# Side-chain edits in a minibinder against the putative esterase sll0410

The target was the putative esterase sll0410 from Synechocystis sp.

Target sequence: MSDSPKPQLPPSPQGDHCLVHQQELEAVTEKWFEIMVRVQPHHTDYGGVVWHGTYLTWLETARVECLRSIGVDFADLVKLGCDLPVVSLALRYHRAIRLGQTAVIKVQMQEIQKVRLEWQNQIVCLETGEPCVTGKITLVAIDPAKGKIMRRLPPVVQEHLLKLRQ

Starting binder sequence: GIEYELEERFERDLSSPEGRREIEERLQRLLQSDRPFDLGLDFGLFYATDVVIEMPLRDPDDGAEYPIRLVLRYDAESSRLTIEYYRGRER

Co-folded model of the target and the binder:
């Protein structure tokens, strides 16, 4: 009865199970990977407010650490013939975080679409509990030797990435 | 909701240092930053056309806060970046 798609999931082979829902189902539990950063002077622009570009570096750090935690080390991707550049982003900055406050950077990888890795992102001010940045960042697997988008992820990379859906 | 109206649109060649500098200067002014503008993106790796950033800015004349939307589109074949800047208001 669980909607959790872990192993029983794949709609790819079109199963015809449209039956039933129960609470034991908590739905697929979405898990966020988090890091915390205390805002320092070099993170800020006017008046001690976090500079817009700083948020992007924090999101990158969180994404890299997230992948490392499941065995995907960016430093080793070149050995697998794979690079993961950012190819699009859509972000909304809601409110500022200031010098001395703490940013909680949250990232969550979404469904993999062939070689596209979409990430949902949040940055929250710890002290206020309010979201300050939200949005989506998309990476694509590139063959660095050919400079072309890959047809598929290396199998070992894809296997590790499945851990983030759990 | 917020209704966005296009306020500026410009396009520059990123393959030249002059074009890159003009983009940086324009974005710094538009976003009211005291730093040269750099979204932390490496345009050499930026293949997609979908960069959308929405944020509040403050009107320097009356201090009122207003939302803006910045849209960047990069054409790798021509090396040109198109920038659209929208100002929003509540409706």
């Amino acid at each position: 009865m669980s909607d959790s798609p872990k192993p029983q999931l794949p709609p790819s082979p079109q199963g015809d199970h449209c039956l039933v829902h129960q609470q034991e189902l908590e739905a697929v539990t979405e898990k966020w990977f988090e890091i915390m950063v205390r805002v320092q002077p070099h993170h800020t622009d006017y008046g001690g407010v976090v500079w817009h570009g700083t948020y992007l570096t924090w999101l990158e750090t969180a994404r890299v650490e997230c992948l490392r935690s499941i065995g995907v080390d960016f430093a080793d991707l070149v050995k697998l013939g794979c690079d993961l550049p950012v190819v699009s982003l859509a972000l909304r900055y809601h409110r500022a975080i200031r010098l001395g406050q703490t940013a909680v950077i949250k990232v969550q990888m979404q469904e993999i679409q062939k070689v596209r890795l979409e990430w949902q992102n949040q940055i929250v001010c710890l002290e206020t509990g309010e979201p300050c940045v939200t949005g989506k960042i998309t990476l694509v697997a590139i063959d660095p030797a050919k400079g072309k988008i890959m047809r598929r992820l290396p199998p070992v990379v894809q296997e590790h990435l499945l851990k983030l859906r759990q | 909701g917020i209704e966005y109206e296009l306020e500026e649109r410009f396009e520059r060649d990123l393959s030249s240092p002059e074009g890159r500098r003009e983009i940086e200067e324009r974005l710094q002014r538009l976003l009211q930053s005291d730093r040269p503008f750099d979204l932390g993106l490496d345009f050499g790796l930026f293949y997609a056309t979908d960069v959308v950033i929405e944020m509040p800015l403050r009107d320097p004349d009356d201090g009122a806060e207003y939302p803006i939307r910045l849209v960047l589109r990069y054409d790798a074949e021509s090396s040109r970046l198109t920038i659209e800047y929208y100002r929003g208001r509540e409706r």

All structures and outcomes described here were computed from models of the binding interface, and none was measured.

## The paired strand

The first variant carried I53L and showed a predicted gain in affinity over the starting design. Position 53 lay in the binder's second strand, which paired with a target strand through backbone hydrogen bonds. Ile53 had rested against target Leu89 and Tyr93, whereas Leu53 met Leu91 and Tyr93, and binder Phe37 gained contact with target Trp51. Leucine branches farther from the backbone than isoleucine, which may have suited this hydrophobic surface. This variant became the template, the design on which further edits were made.

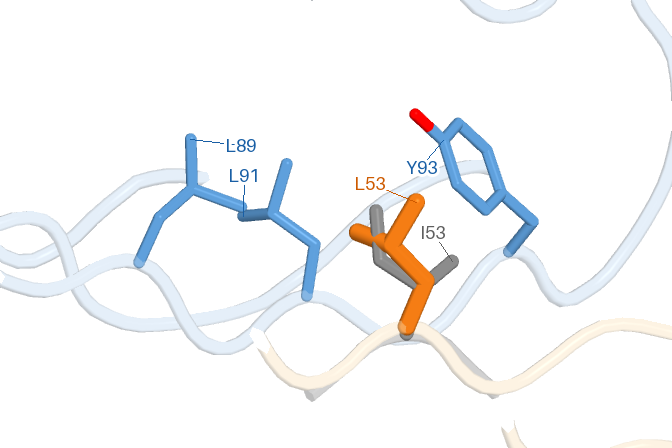
The I53L edit beside target Leu89, Leu91 and Tyr93, with the old side chain gray, the new one orange and the target's residues blue. The close-ups each come from a single predicted structure, whose polar contacts are dashed; the text follows the consensus of the predictions, so the two can differ.

The sequence containing T49F was predicted to bind about as tightly as the template. In the same strand, Thr49 had only grazed target Val87. In a shifted pose, Phe49 lay against target Ser4, Pro5 and Val87 and formed backbone hydrogen bonds with Pro5 and Lys6. Chain ends are often mobile, so contacts near the target's N terminus may have been worth little. The edit was not kept.

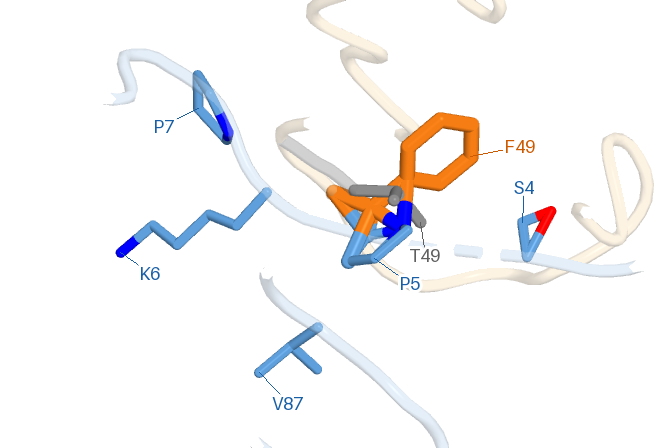
T49F, with the old binder laid onto the new pose, near target Ser4, Pro5, Lys6, Pro7 and Val87.

## The loops and the neighbouring strand

When S33I and D34N were introduced together, the prediction was impaired binding. In a binder loop, Ser33 had hydrogen-bonded to target Asp45 and Trp51, but Ile33, lacking a hydroxyl, merely leaned on Trp51. Asn34 removed a negative charge near target Asp45 and bonded to Tyr46, while the backbone hydrogen bond to Asp45 disappeared. The pose shifted, and binder Arg35 lost its bonds to the backbone of target His42 and Thr44. Disruption of this polar network probably outweighed any relief of repulsion, although neither edit could be blamed alone.

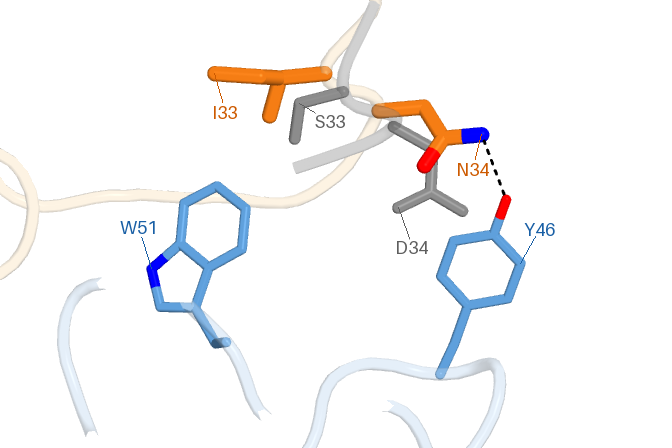
S33I and D34N, with the old binder laid onto the new pose, near target Tyr46 and Trp51.

After F37Y and V52Y, the binder showed a loss in modelled affinity relative to the template. Loop residue Tyr37 stayed against target Trp51 and added packing and a hydrogen bond with His52. In the strand, Tyr52 reproduced valine's contact with target Ala90 and its backbone bonds to Leu89 and Leu91. Elsewhere, binder Ser33 lost its bond to target Asp45, and binder Asp34 no longer rested against target Asp45 and Tyr46. That loosening may explain the loss, but the effects of the two tyrosines were not separated.

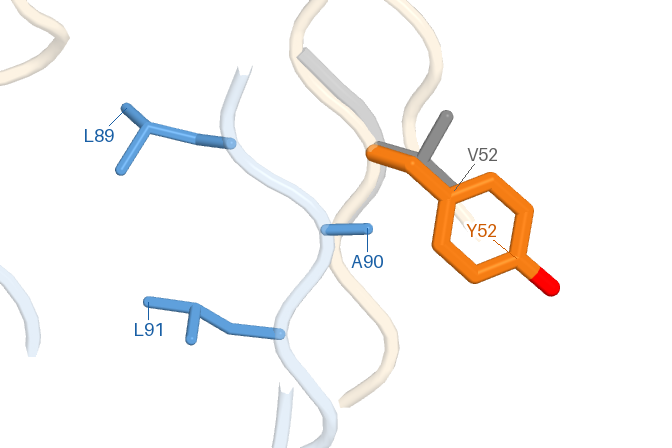
V52Y beside target Leu89, Ala90 and Leu91.

The variant containing Y47K was computed to bind more loosely than the template. The ring of Tyr47, in the loop before the paired strand, had lain against target Pro85 and Ile142, while Lys47 only brushed Val86 and Val87. A flexible, charged side chain was presumably a poor substitute on this nonpolar patch. Binder Ser33 and Asp34 also lost their hydrogen bonds to target Asp45. The template retained Tyr47.

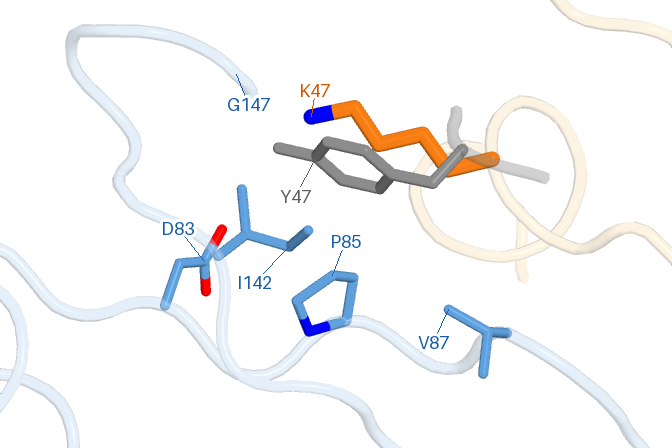
Y47K among target Asp83, Pro85, Val87, Ile142 and Gly147.

With T49Y and V52I, the computed verdict was essentially no change. Tyr49 reached target Pro7, Leu9 and Pro10, and both touched Val87 and paired with its backbone. Ile52 preserved valine's contacts and added target Pro13, Gln14 and His17. As with Phe49, more contact with the target's N-terminal region brought no net predicted benefit, and the pair was set aside.

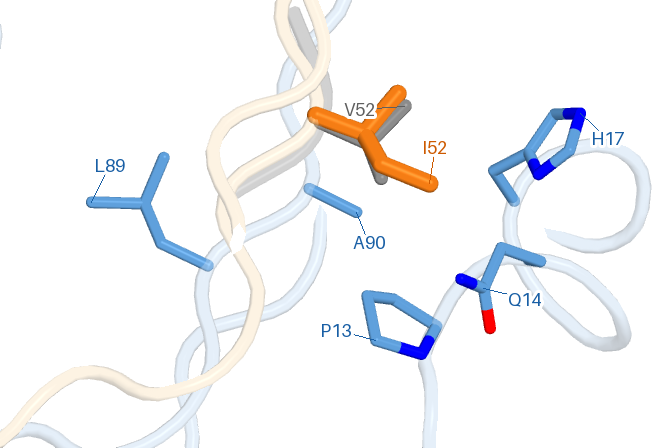
V52I, with the old binder laid onto the new pose, near target Pro13, Gln14, His17, Leu89 and Ala90.

After S33W and F37S, predicted affinity fell below that of the template. Trp33 touched and hydrogen-bonded to target His52, giving up serine's bonds to Asp45 and Trp51. Ser37 made no lasting contact, whereas Phe37 had lain against target Trp51, and binder Asp34 lost its hold on target Asp45 and Tyr46. Binder Phe43 and Leu45 gained contact with target Leu89, but this apparently did not compensate. Either edit, or both, could have caused the loss.

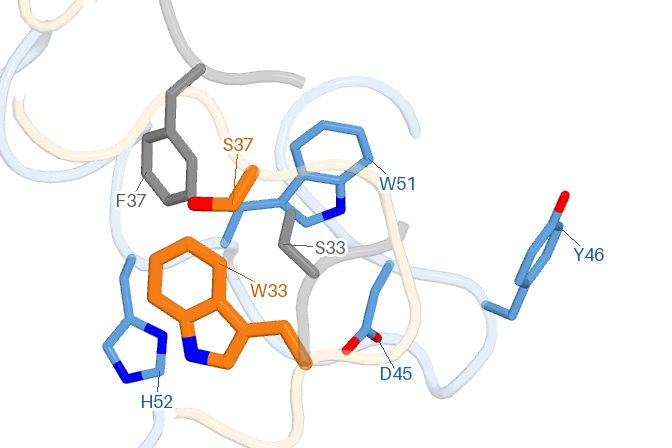
S33W and F37S near target Asp45, Tyr46, Trp51 and His52.

## The strand and the loop leading into it

The sequence containing L53W bound with roughly unchanged tightness in the model. Like leucine, Trp53 touched target Leu91, but it exchanged Tyr93 for His52, Tyr55 and Leu56. Binder Ser33 meanwhile lost its bond to target Trp51. The site seemed to have room for a large ring without rewarding it, and Leu53 stayed.

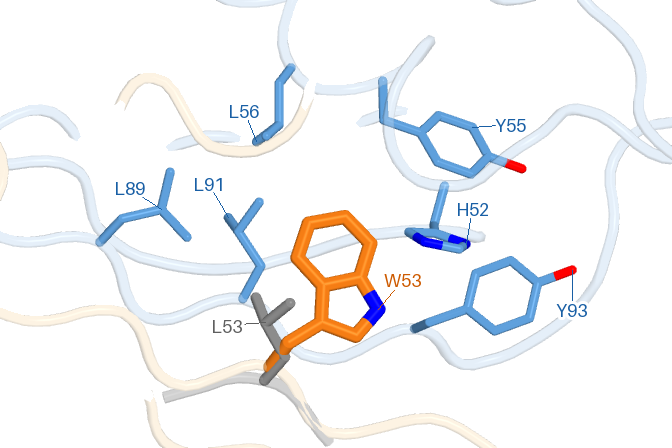
L53W among target His52, Tyr55, Leu56, Leu89, Leu91 and Tyr93.

When D50N was introduced, the prediction was no appreciable change in binding. Asn50 maintained aspartate's backbone pairing with target Leu89 and added a backbone hydrogen bond to Ser88. This strand position appeared to work through its main chain, which would explain why removing the charge mattered little. The template still carried only I53L.

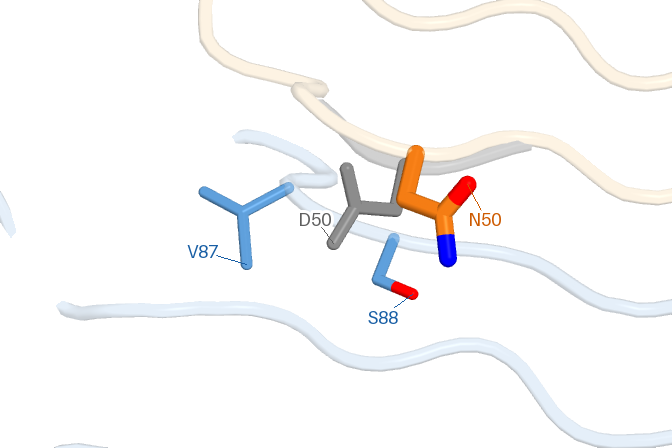
D50N beside target Val87 and Ser88.

After F46R and V52I, the binder showed a computed gain in affinity over the template. Loop residue Phe46 had made no persistent contact with the target, whereas Arg46 formed a salt bridge with target Asp83. Ile52 touched target Ala90 and paired with Leu89 and Leu91 just as valine had, and binder Thr49 gained a hydrogen bond to the backbone of target Val86. The new charge pair was the likelier cause, though this variant alone could not establish that. Both edits entered the template.

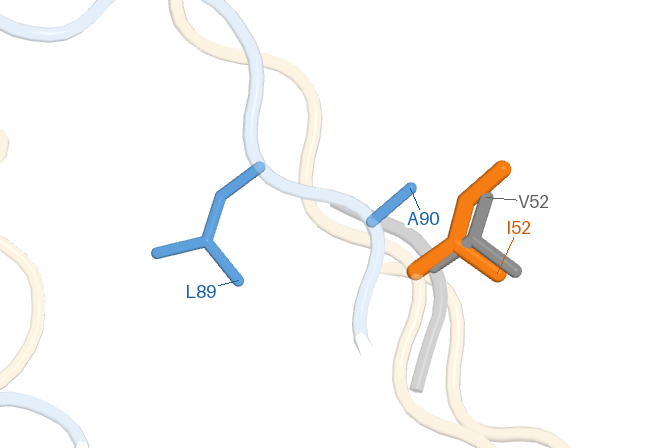
V52I beside target Leu89 and Ala90.

The variant containing A48D was predicted to bind more tightly than this new template. In the loop just before the strand, alanine and aspartate alike made only glancing contact with target Val87, and the bond from binder Thr49 to target Val86 was lost. The contacts did not explain the improvement. Asp48 was carried forward.

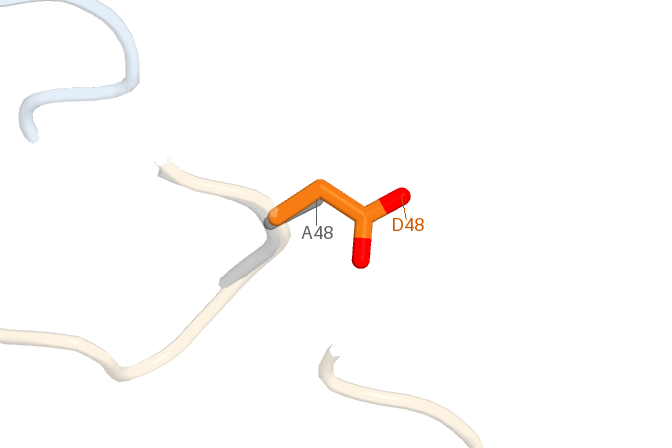
A48D, with no target residue close enough to be drawn.

When I52V restored the original valine, the modelled verdict was no real change. Both residues lay against target Ala90 and made the same backbone bonds to Leu89 and Leu91, although contacts around binder Tyr47 rearranged. Because this variant isolated position 52, it supported the inference that Arg46 had supplied the gain from F46R and V52I. The template kept Ile52.

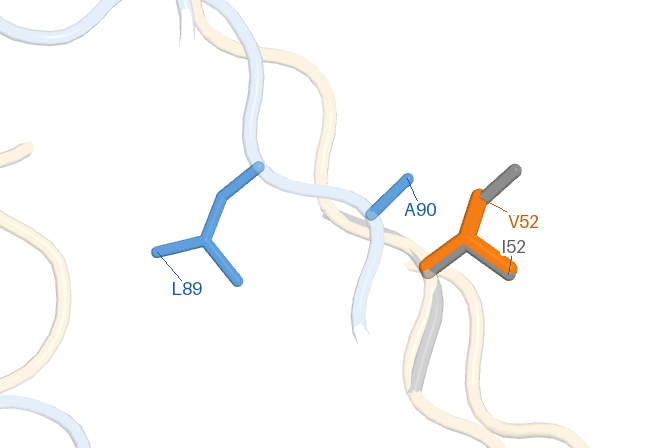
I52V beside target Leu89 and Ala90.

## The strand's side chains and the polar loop

After V51W and L53V, the binder showed a large loss in predicted affinity. Trp51 touched target Leu89, as the much smaller valine had, while Val53 kept target Tyr93 but no longer reached Leu91. The pose shifted, and binder Ser33 and Asp34 lost their hydrogen bonds to target Asp45. Positions 51 and 53 share a face of the strand, so enlarging one and shortening the other may have spoiled its fit. The share due to each edit remained unknown.

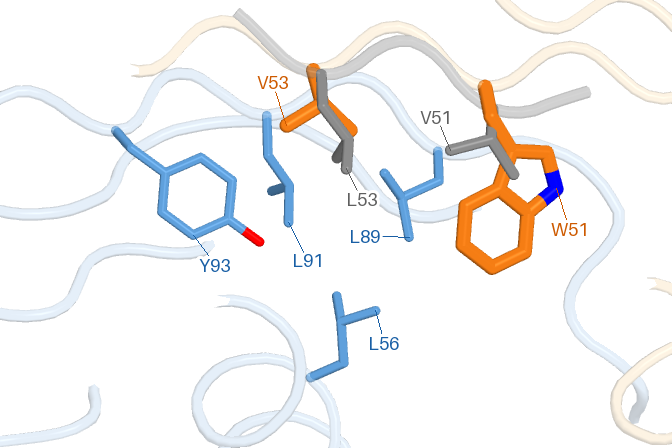
V51W and L53V near target Leu56, Leu89, Leu91 and Tyr93.

The sequence containing S33R and D50L was expected from its model to bind about as tightly as the template. Arg33 replaced serine's hydrogen bonds with a salt bridge to target Asp45 and packing against Asp45 and Trp51. Binder Arg35, however, lost its own packing there and its bond to the backbone of target His42, so gains and losses may have cancelled. Leu50 preserved the backbone pairing with target Val87 and Leu89. Neither edit was kept.

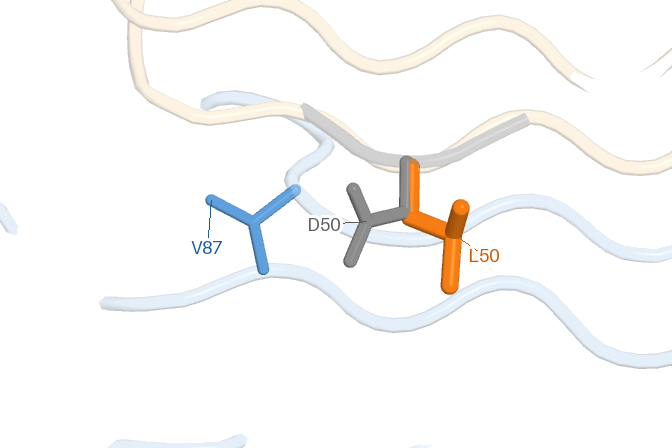
D50L beside target Val87.

## The whole interface

The best design carried F46R, A48D, V52I and I53L. It was predicted to bind far better than the starting design, and its interface was modelled with confidence.

Final binder sequence: GIEYELEERFERDLSSPEGRREIEERLQRLLQSDRPFDLGLDFGLRYDTDVILEMPLRDPDDGAEYPIRLVLRYDAESSRLTIEYYRGRER

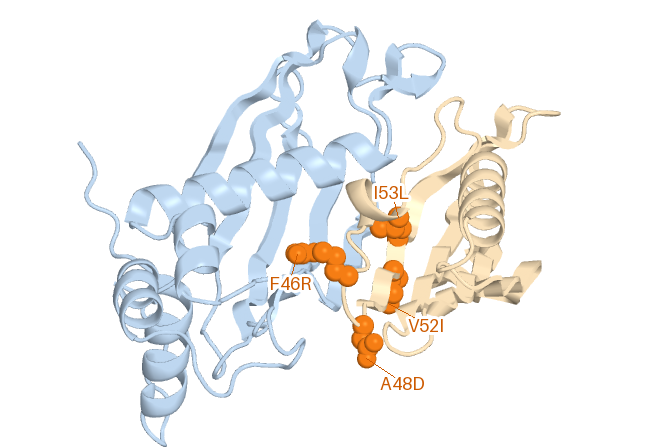
The final complex, with the target pale blue, the binder pale orange and the side chains that differ from the start as orange spheres.

The predictions favored a binder strand whose positions 50, 52 and 54 paired with the target backbone from Val87 to Tyr93. Position 50 tolerated aspartate, asparagine or leucine, position 52 did equally well with valine or isoleucine, and Glu54 formed a salt bridge with target Arg92. On the strand's other face, Val51, Leu53 and Met55 supplied hydrophobic packing. Position 53 fared best with side chains that reached target Leu91, and leucine was large enough.

In the preceding loop, the models favored arginine at 46 opposite target Asp83, a tyrosine ring at 47 against target Pro85 and Ile142, and, for unexplained reasons, aspartate at 48. Around target Asp45 and Trp51, they favored polar residues at binder positions 33 to 35, supported by Phe37. Every variant with weaker predicted binding had lost the polar link between binder position 33 and target Asp45, although none tested that link alone.

The predictions argued against lysine at 47, against the pairs S33I with D34N, S33W with F37S, and F37Y with V52Y, and most strongly against V51W with L53V. Aromatic residues at 49 that reached toward the target's N terminus added contact without improving predicted affinity.